# Tuning a minibinder against a Nocardioides transcriptional regulator

The target, a winged helix-turn-helix regulator or one domain of it: MIKVQNISLDPDTRRAWKGQDEVALSRKEFDLVHALITRAGDIVTRDELMRDVWHTSFWTSSKTIDVHLGWVRRKLGDDSRRPHLITTIRGKGLRFEKSEPAA

The starting 79-residue binder: SRKRRRVLRKVIEFAEKKFGEDNPPVKEIREIFRNIGDDDLDMKFFIEILLDFLKVQAKFNPKDEEMERYIKELEELLQ

Predicted structure:
């Protein structure tokens, strides 16, 4: 069980929670959150995400990260304009925040 | 919009016919399209995914007039 803020992931069962409420994530959505939350506080680059989540054995656009991030944010209640869970670091990658940013 | 989705469906069908339904990037594109809603930002990123794919393929298919026409249609959707 991995827990950061109010998000919990169980990699063995592939289940996720927001607080006590279970959240249904697709396979790619779970893998995206898992890749970020295991490195909470660190920037995970887009190249790392493409390799670790999409297994870049064939070409695909990295914009697939952005589509799946949008779906994840809505399911986890994160605000894309002022995110408290997953921050986009322009030109670099994504960071799962260890704690909520100051208001 | 319905027109936007109609264009996207035509381009995906073209890609399936040209590159195969089981081509891995084509499968990924089809899966995203199946699950994508009408959120404008999500749709913009999807159009860009499809454009990125076709532009890469155009390097290997320099005289495919149908592909070049679809690239222009997708670019118009982003304006």
């Amino acid at each position: 069980m991995i827990k950061v803020q109010n998000i919990s992931l169980d990699p063995d069962t592939r289940r996720a929670w927001k607080g006590q409420d279970e959240v249904a994530l697709s396979r790619k959505e779970f893998d995206l959150v898992h890749a970020l939350i295991t490195r909470a506080g660190d920037i995970v680059t887009r190249d790392e995400l493409m390799r670790d989540v999409w297994h870049t054995s064939f070409w695909t656009s990295s914009k697939t990260i952005d589509v799946h991030l949008g779906w994840v944010r809505r399911k986890l209640g994160d605000d894309s304009r002022r995110p408290h869970l997953i921050t986009t670091i322009r030109g670099k990658g994504l960071r799962f925040e260890k704690s909520e940013p100051a208001a | 919009s319905r027109k936007r989705r109609r264009v996207l469906r035509k381009v995906i069908e073209f890609a399936e016919k040209k590159f195969g339904e089981d081509n891995p990037p084509v499968k990924e594109i089809r899966e995203i399209f199946r699950n994508i809603g009408d959120d404008d930002l999500d749709m913009k990123f999807f159009i860009e995914i499809l454009l990125d794919f076709l532009k890469v393929q155009a390097k290997f298919n320099p005289k495919d007039e149908e592909m070049e026409r679809y690239i222009k249609e997708l670019e118009e959707l982003l304006q």

The site includes the target's helical residues K63, T64, D66, V67, H68, W71 and R74, and a loop running through F58, W59, T60 and S61. The binder faces it with helices 2 and 3 and their connecting loop. All structures here are modeled, so every effect on binding is a prediction, not a measurement.

Each mutant is built on and compared with the working design, the best so far.

## 1. I49E

Binder I49, in helix 3, rests against target S61, K63 and T64. What happens with a glutamate there?

Prediction: Affinity decreases sharply, and the model cannot place the binder reliably. Burying a charge where a hydrophobic side chain sat is probably costly.

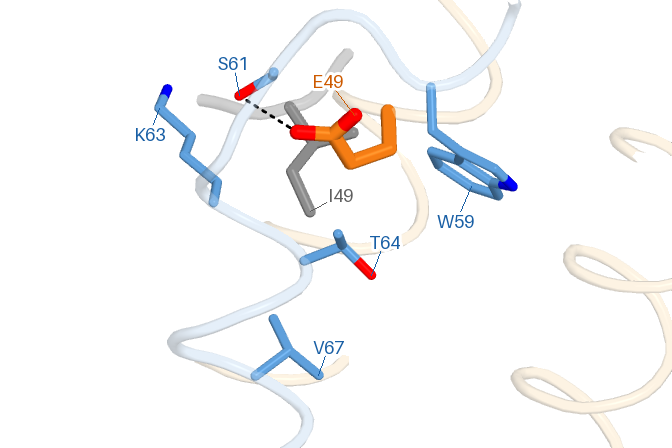
I49E near target S61, K63 and T64, with the old side chain gray, the new one orange and target residues blue. Only one of the repeated predictions is pictured each time, with dashes for its possible hydrogen bonds; the discussion ignores those that don't recur across predictions.

## 2. E21A and P25E

Binder E21 is a loop residue without a steady target contact, while P25, in helix 2, touches target F58. How does this pair of swaps fare?

Prediction: Affinity increases, and this becomes the working design. A21 stays off the target, but E25 lies against target W59 and T60 and hydrogen-bonds to T60's backbone and side chain. These bonds, which proline's side chain cannot make, may explain the gain, though the swaps are not tested separately.

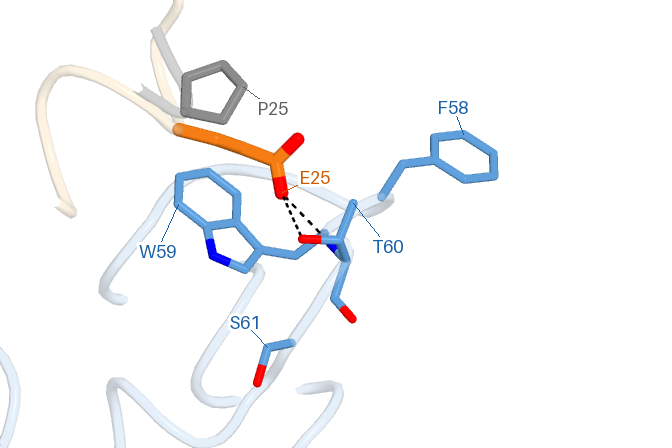
P25E beside target F58, W59 and T60.

## 3. I32V and I49S

Binder I32, in helix 2, meets target T64, H68 and W71, and I49 meets K63 and T64. What follows from shrinking both?

Prediction: There is a large decrease in affinity, with no dependable binding mode. Both swaps remove hydrophobic bulk, and either could be responsible.

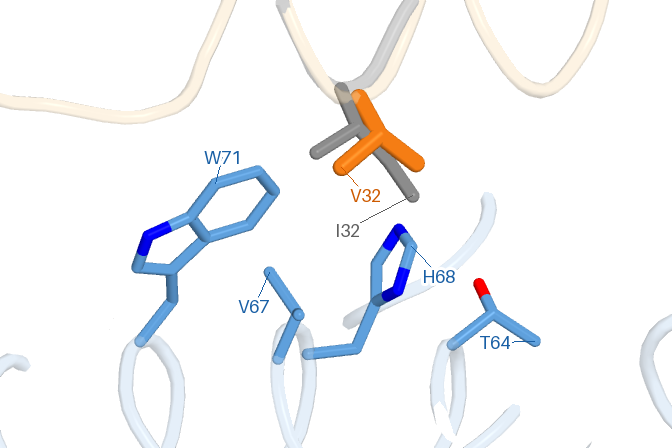
I32V, overlaid on the working design's pose, with target T64, H68 and W71.

## 4. N23M

Binder N23 sits in a loop and makes no consistent target contact. What does methionine do here?

Prediction: Affinity decreases steeply. M23 does not engage the target either, but binder E25 loses its hold on target T60. The asparagine may help shape the approach to helix 2.

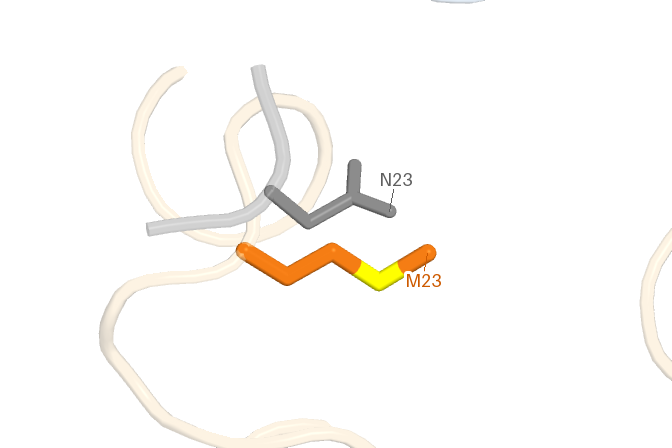
N23M, with no target residue close enough to draw.

## 5. D42Q

Binder D42, in helix 3, forms a salt bridge with target R74 and a hydrogen bond with W71. How does a longer, neutral amide compare?

Prediction: A large decrease in affinity follows. Q42 still bonds to target W71 and reaches V67's backbone, but the salt bridge is gone and binder E25 grips T60 less fully. Charge seems to count for more here than an added hydrogen bond.

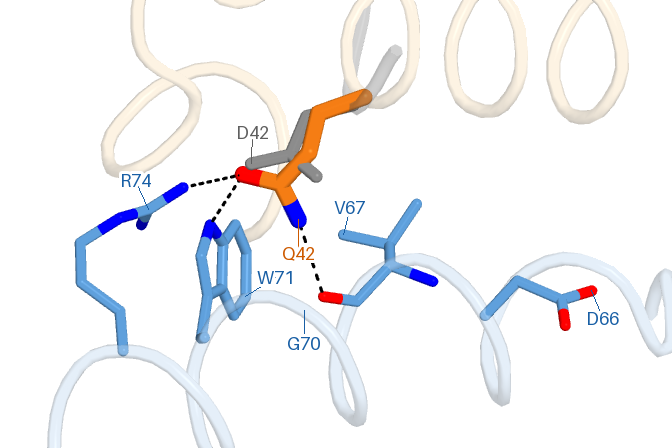
D42Q among target V67, W71 and R74.

## 6. P24A and I36R

Binder P24 grazes target W59, and I36, in the connecting loop, leans on target W71. What do alanine and arginine bring?

Prediction: Affinity decreases greatly, and the binder's placement becomes uncertain. Arginine may be unwelcome near the target's positive R74, or losing proline may loosen the start of helix 2.

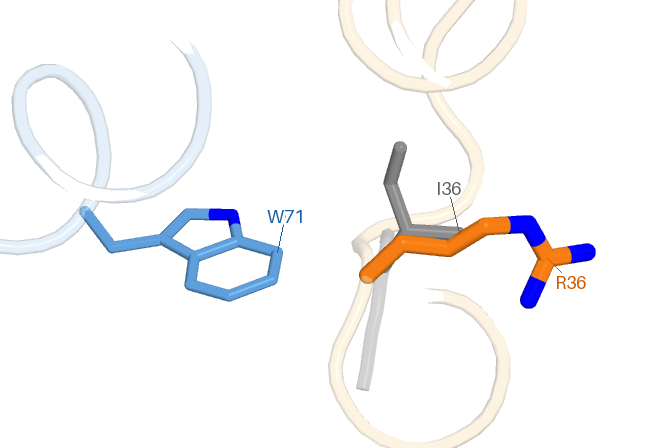
I36R next to target W71.

## 7. E25P and D39E

Binder E25 bonds to target T60, and the loop residue D39 pairs with target R74. What if proline returns and the aspartate is lengthened?

Prediction: Affinity decreases. P25 goes back to target F58, and E39 only brushes R74. Two polar anchors are lost together, so their shares cannot be separated.

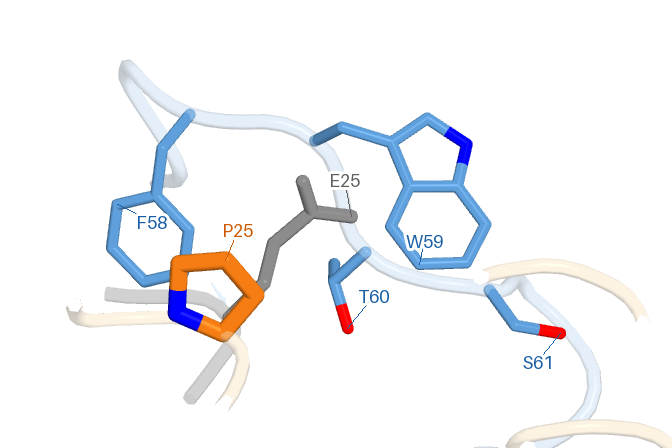
E25P beside target F58, W59 and T60.

## 8. F45V and I49W

In the binder's helix 3, F45 touches target D66, and I49 touches K63 and T64. What comes of shifting bulk from one to the other?

Prediction: Affinity decreases heavily, and no convincing complex emerges. Tryptophan may crowd the interface, valine may leave a gap, or both.

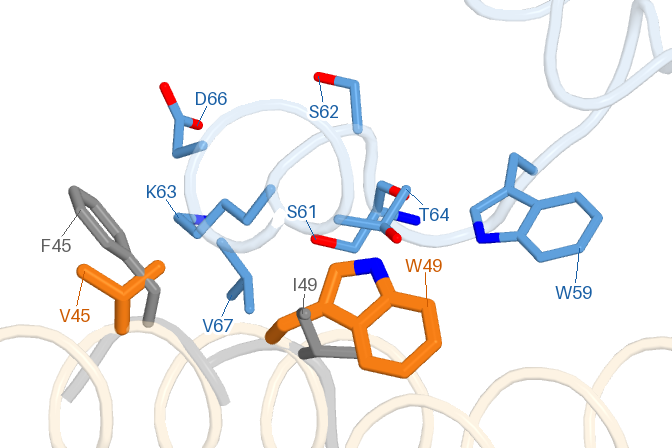
I49W and F45V, overlaid on the working design's pose, with target K63, T64 and D66.

## 9. F45W

Binder F45 lies against target D66. How does a larger ring fare?

Prediction: The decrease in affinity is large. W45 reaches target V67 as well as D66, but binder D39 loses its salt bridge to R74. The bulky ring may disturb the neighboring fit.

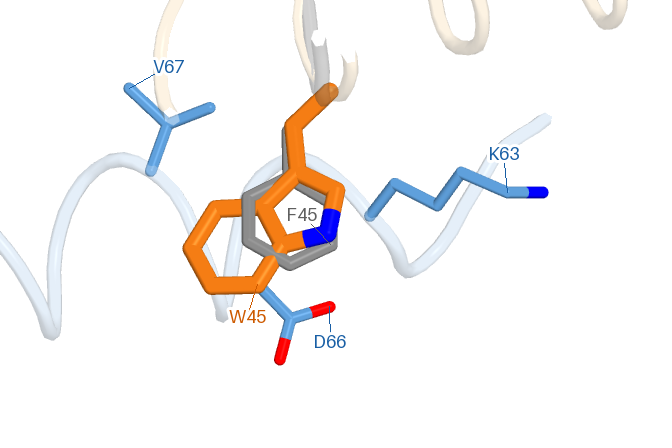
F45W near target D66 and V67.

## 10. I36M

Binder I36 sits against target W71. What changes with an unbranched hydrophobic side chain?

Prediction: Affinity decreases. M36 hardly reaches the ring, suggesting that compact isoleucine covers it better than flexible methionine.

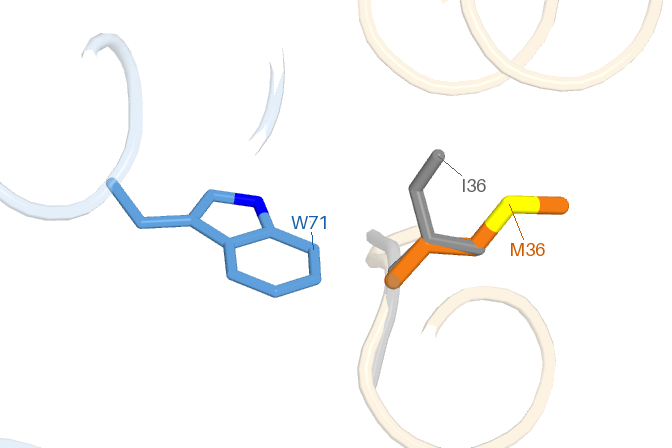
I36M next to target W71.

## 11. E25L

Binder E25 contacts target W59 and hydrogen-bonds to T60. What is the effect of leucine?

Prediction: Affinity decreases sharply. L25 touches target F58 and T60 but cannot make the hydrogen bonds. This lone swap supports the idea that glutamate's polar tip matters.

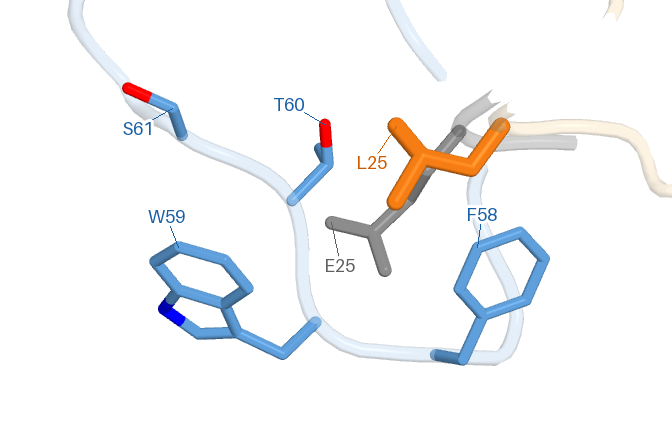
E25L beside target F58, W59 and T60.

## 12. E28K and F45L

Binder E28, in helix 2, forms a salt bridge with target K28, bonds to W54 and T64, and touches W59. Binder F45 meets target D66. How do lysine and leucine fare?

Prediction: Affinity decreases greatly, with no trustworthy docking. A lysine facing the target's K28 could repel it, though this mutant cannot separate the two swaps.

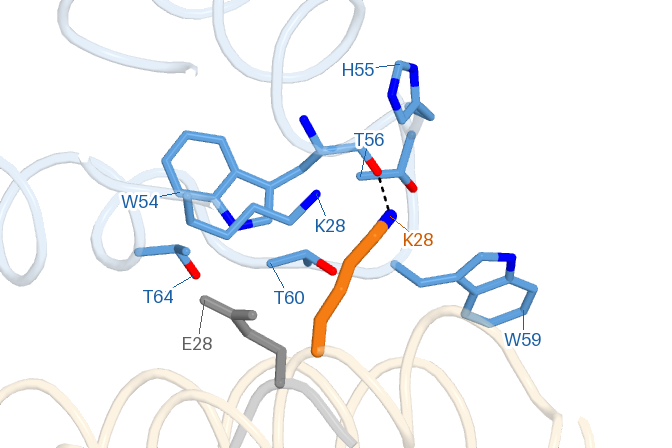
Binder E28K among target K28, W54, W59 and T64.

## 13. E48I and I49T

Binder E48, in helix 3, lies along target K63, and I49 contacts K63 and T64. What if the first turns hydrophobic and the second polar?

Prediction: A steep decrease in affinity comes with an unresolved binding mode. Threonine may weaken the packing, while isoleucine removes a negative charge near the target's lysine.

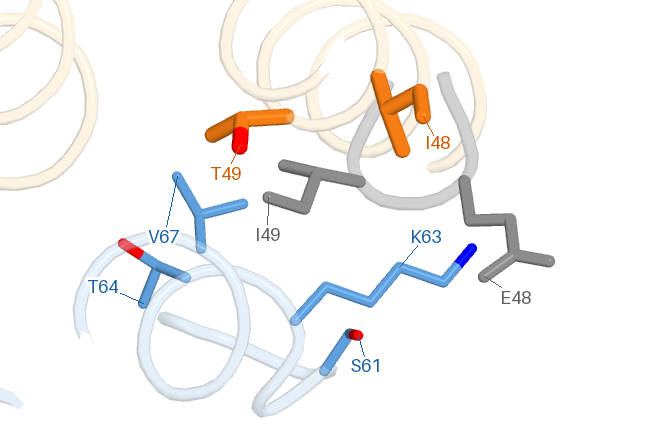
I49T and E48I near target K63 and T64.

## 14. D52S

Binder D52, in helix 3, hydrogen-bonds to target S61 and forms a salt bridge with K63. How does serine compare?

Prediction: Affinity decreases by a wide margin. S52 only skims target T60 and S61. Binder E48 takes up a salt bridge with K63, but this apparently cannot replace aspartate's double role.

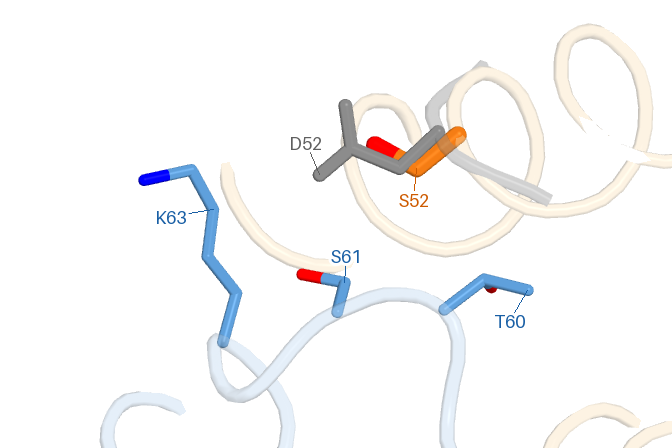
D52S with target T60, S61 and K63.

## 15. F45W and E48A

Binder F45 touches target D66, and E48 touches K63. What happens when a larger ring comes with a smaller neighbor?

Prediction: The result is a large decrease in affinity. W45 spreads over target K63, D66 and V67, and A48 still meets K63. As with F45W alone, binder D39 loses its bridge to R74, so trimming the neighbor does not seem to accommodate the ring.

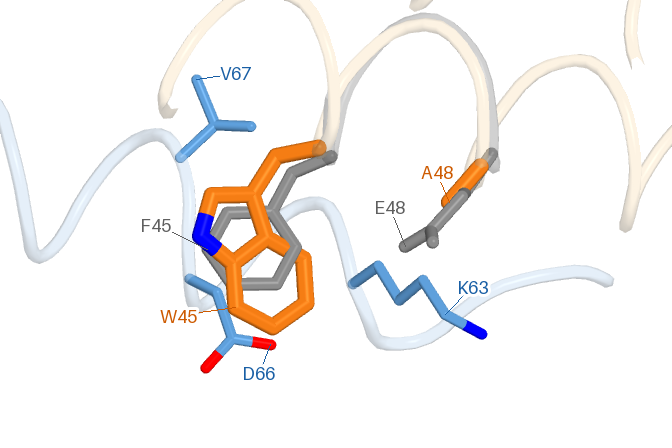
F45W and E48A near target K63, D66 and V67.

## 16. E25Y and V56T

Binder E25 bonds to target T60, which V56, in helix 3, also touches. What do two hydroxyl-bearing residues offer?

Prediction: Affinity decreases substantially. Y25 lies on target W59 and T60 without hydrogen bonds, and binder T56 shifts to W59. The missing bonds echo E25L, although V56T may contribute.

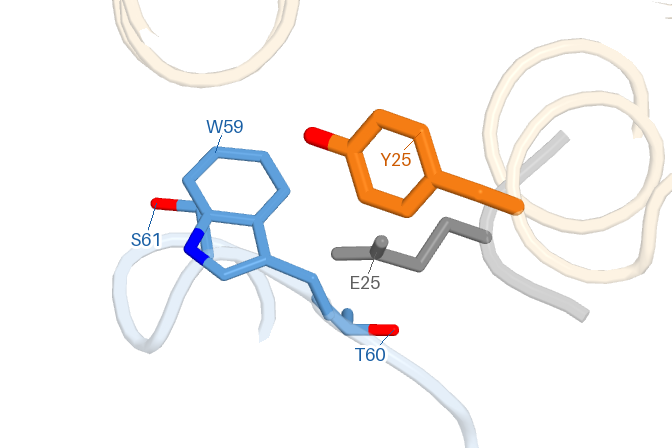
E25Y beside target W59, T60 and S61.

## 17. F45L

Binder F45 rests on target D66. What does leucine do on its own?

Prediction: Affinity increases, making this the working design. L45 contacts target D66 and V67, and binder I32 also reaches V67, although D42's hydrogen bond to W71 is lost. Tryptophan reached V67 too, so leucine's advantage is probably doing so while preserving the R74 salt bridges. This also points to E28K as the problem in mutant 12.

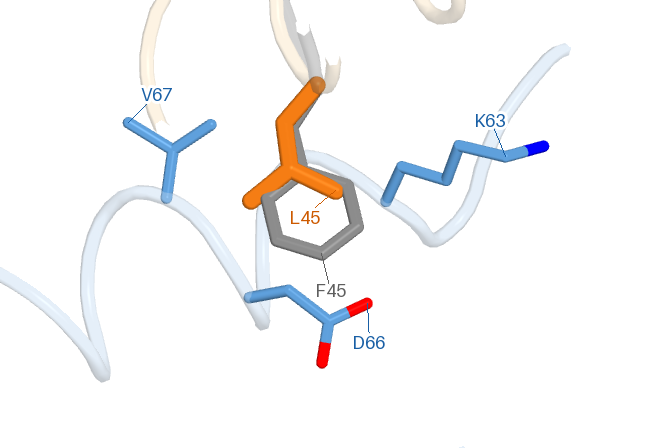
F45L near target D66 and V67.

## 18. D38N

Binder D38, in the connecting loop, has no lasting target contact. Does its charge matter?

Prediction: Affinity is essentially unchanged, and the working design keeps D38. N38 also stays clear of the target, and binder I32's contact with target V67 slips at no evident cost.

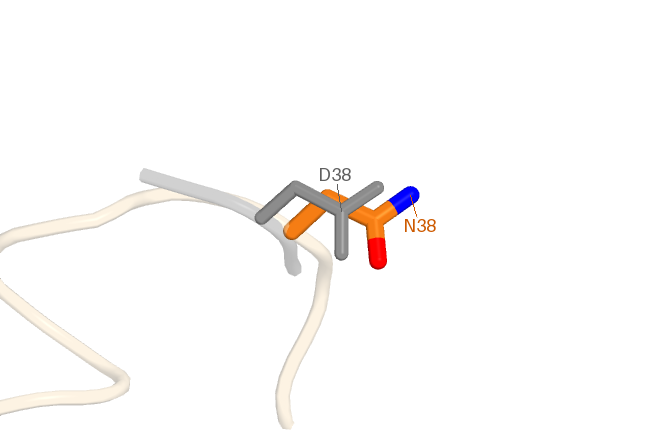
D38N, with no target residue close enough to draw.

## 19. V56K and Q57A

Binder V56 touches target T60, while its neighbor Q57 has no steady contact. How do lysine and alanine fare?

Prediction: Affinity decreases sharply. Binder K56 bonds to target F58's backbone and lies against F58 and W59, while A57 grazes W59. Binder E25 loses its bond to T60's backbone, so the new contacts may come at that anchor's expense.

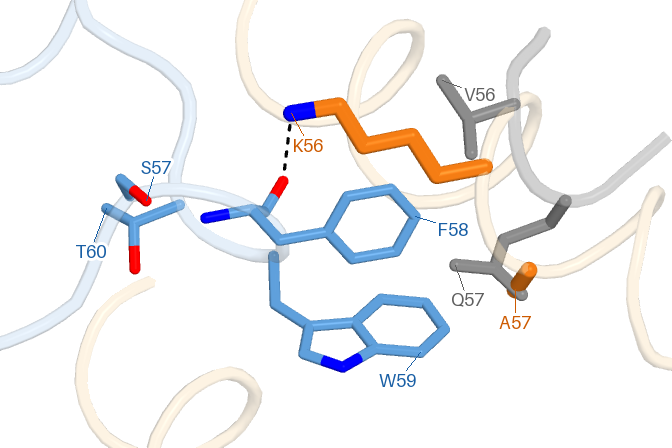
V56K and Q57A beside target F58, W59 and T60.

## What this target wants

The best design overall is mutant 17, carrying E21A, P25E and F45L: SRKRRRVLRKVIEFAEKKFGADNPEVKEIREIFRNIGDDDLDMKLFIEILLDFLKVQAKFNPKDEEMERYIKELEELLQ

Its predicted affinity is far above the starting design's, and its interface is modeled with confidence.

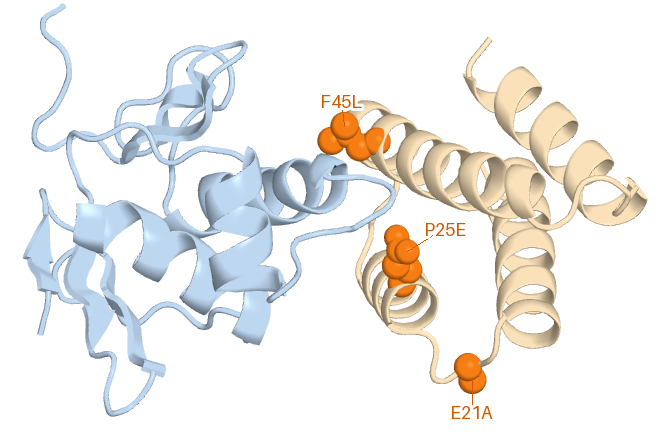
The final complex, with the target pale blue, the binder pale orange and side chains that differ from the start as orange spheres.

The predictions favor acidic anchors around a hydrophobic center. On the binder, E25 bonds to target T60, E28 to W54 and T64, and D52 to S61 and K63, while D39 and D42 pair with R74. The evidence is most direct at binder positions 25, 42 and 52, where single swaps are costly.

In the center, the models prefer medium-sized aliphatic side chains: binder L45 against target D66 and V67, I49 against K63 and T64, and I36 against W71. Binder I32 and V56 add packing, though neither is tested alone.

The predictions argue against tryptophan at binder position 45, glutamate at 49, methionine at 23 or 36, and probably lysine at 28. Above all, they disfavor gaining contacts at the expense of the bonds to target T60 and R74.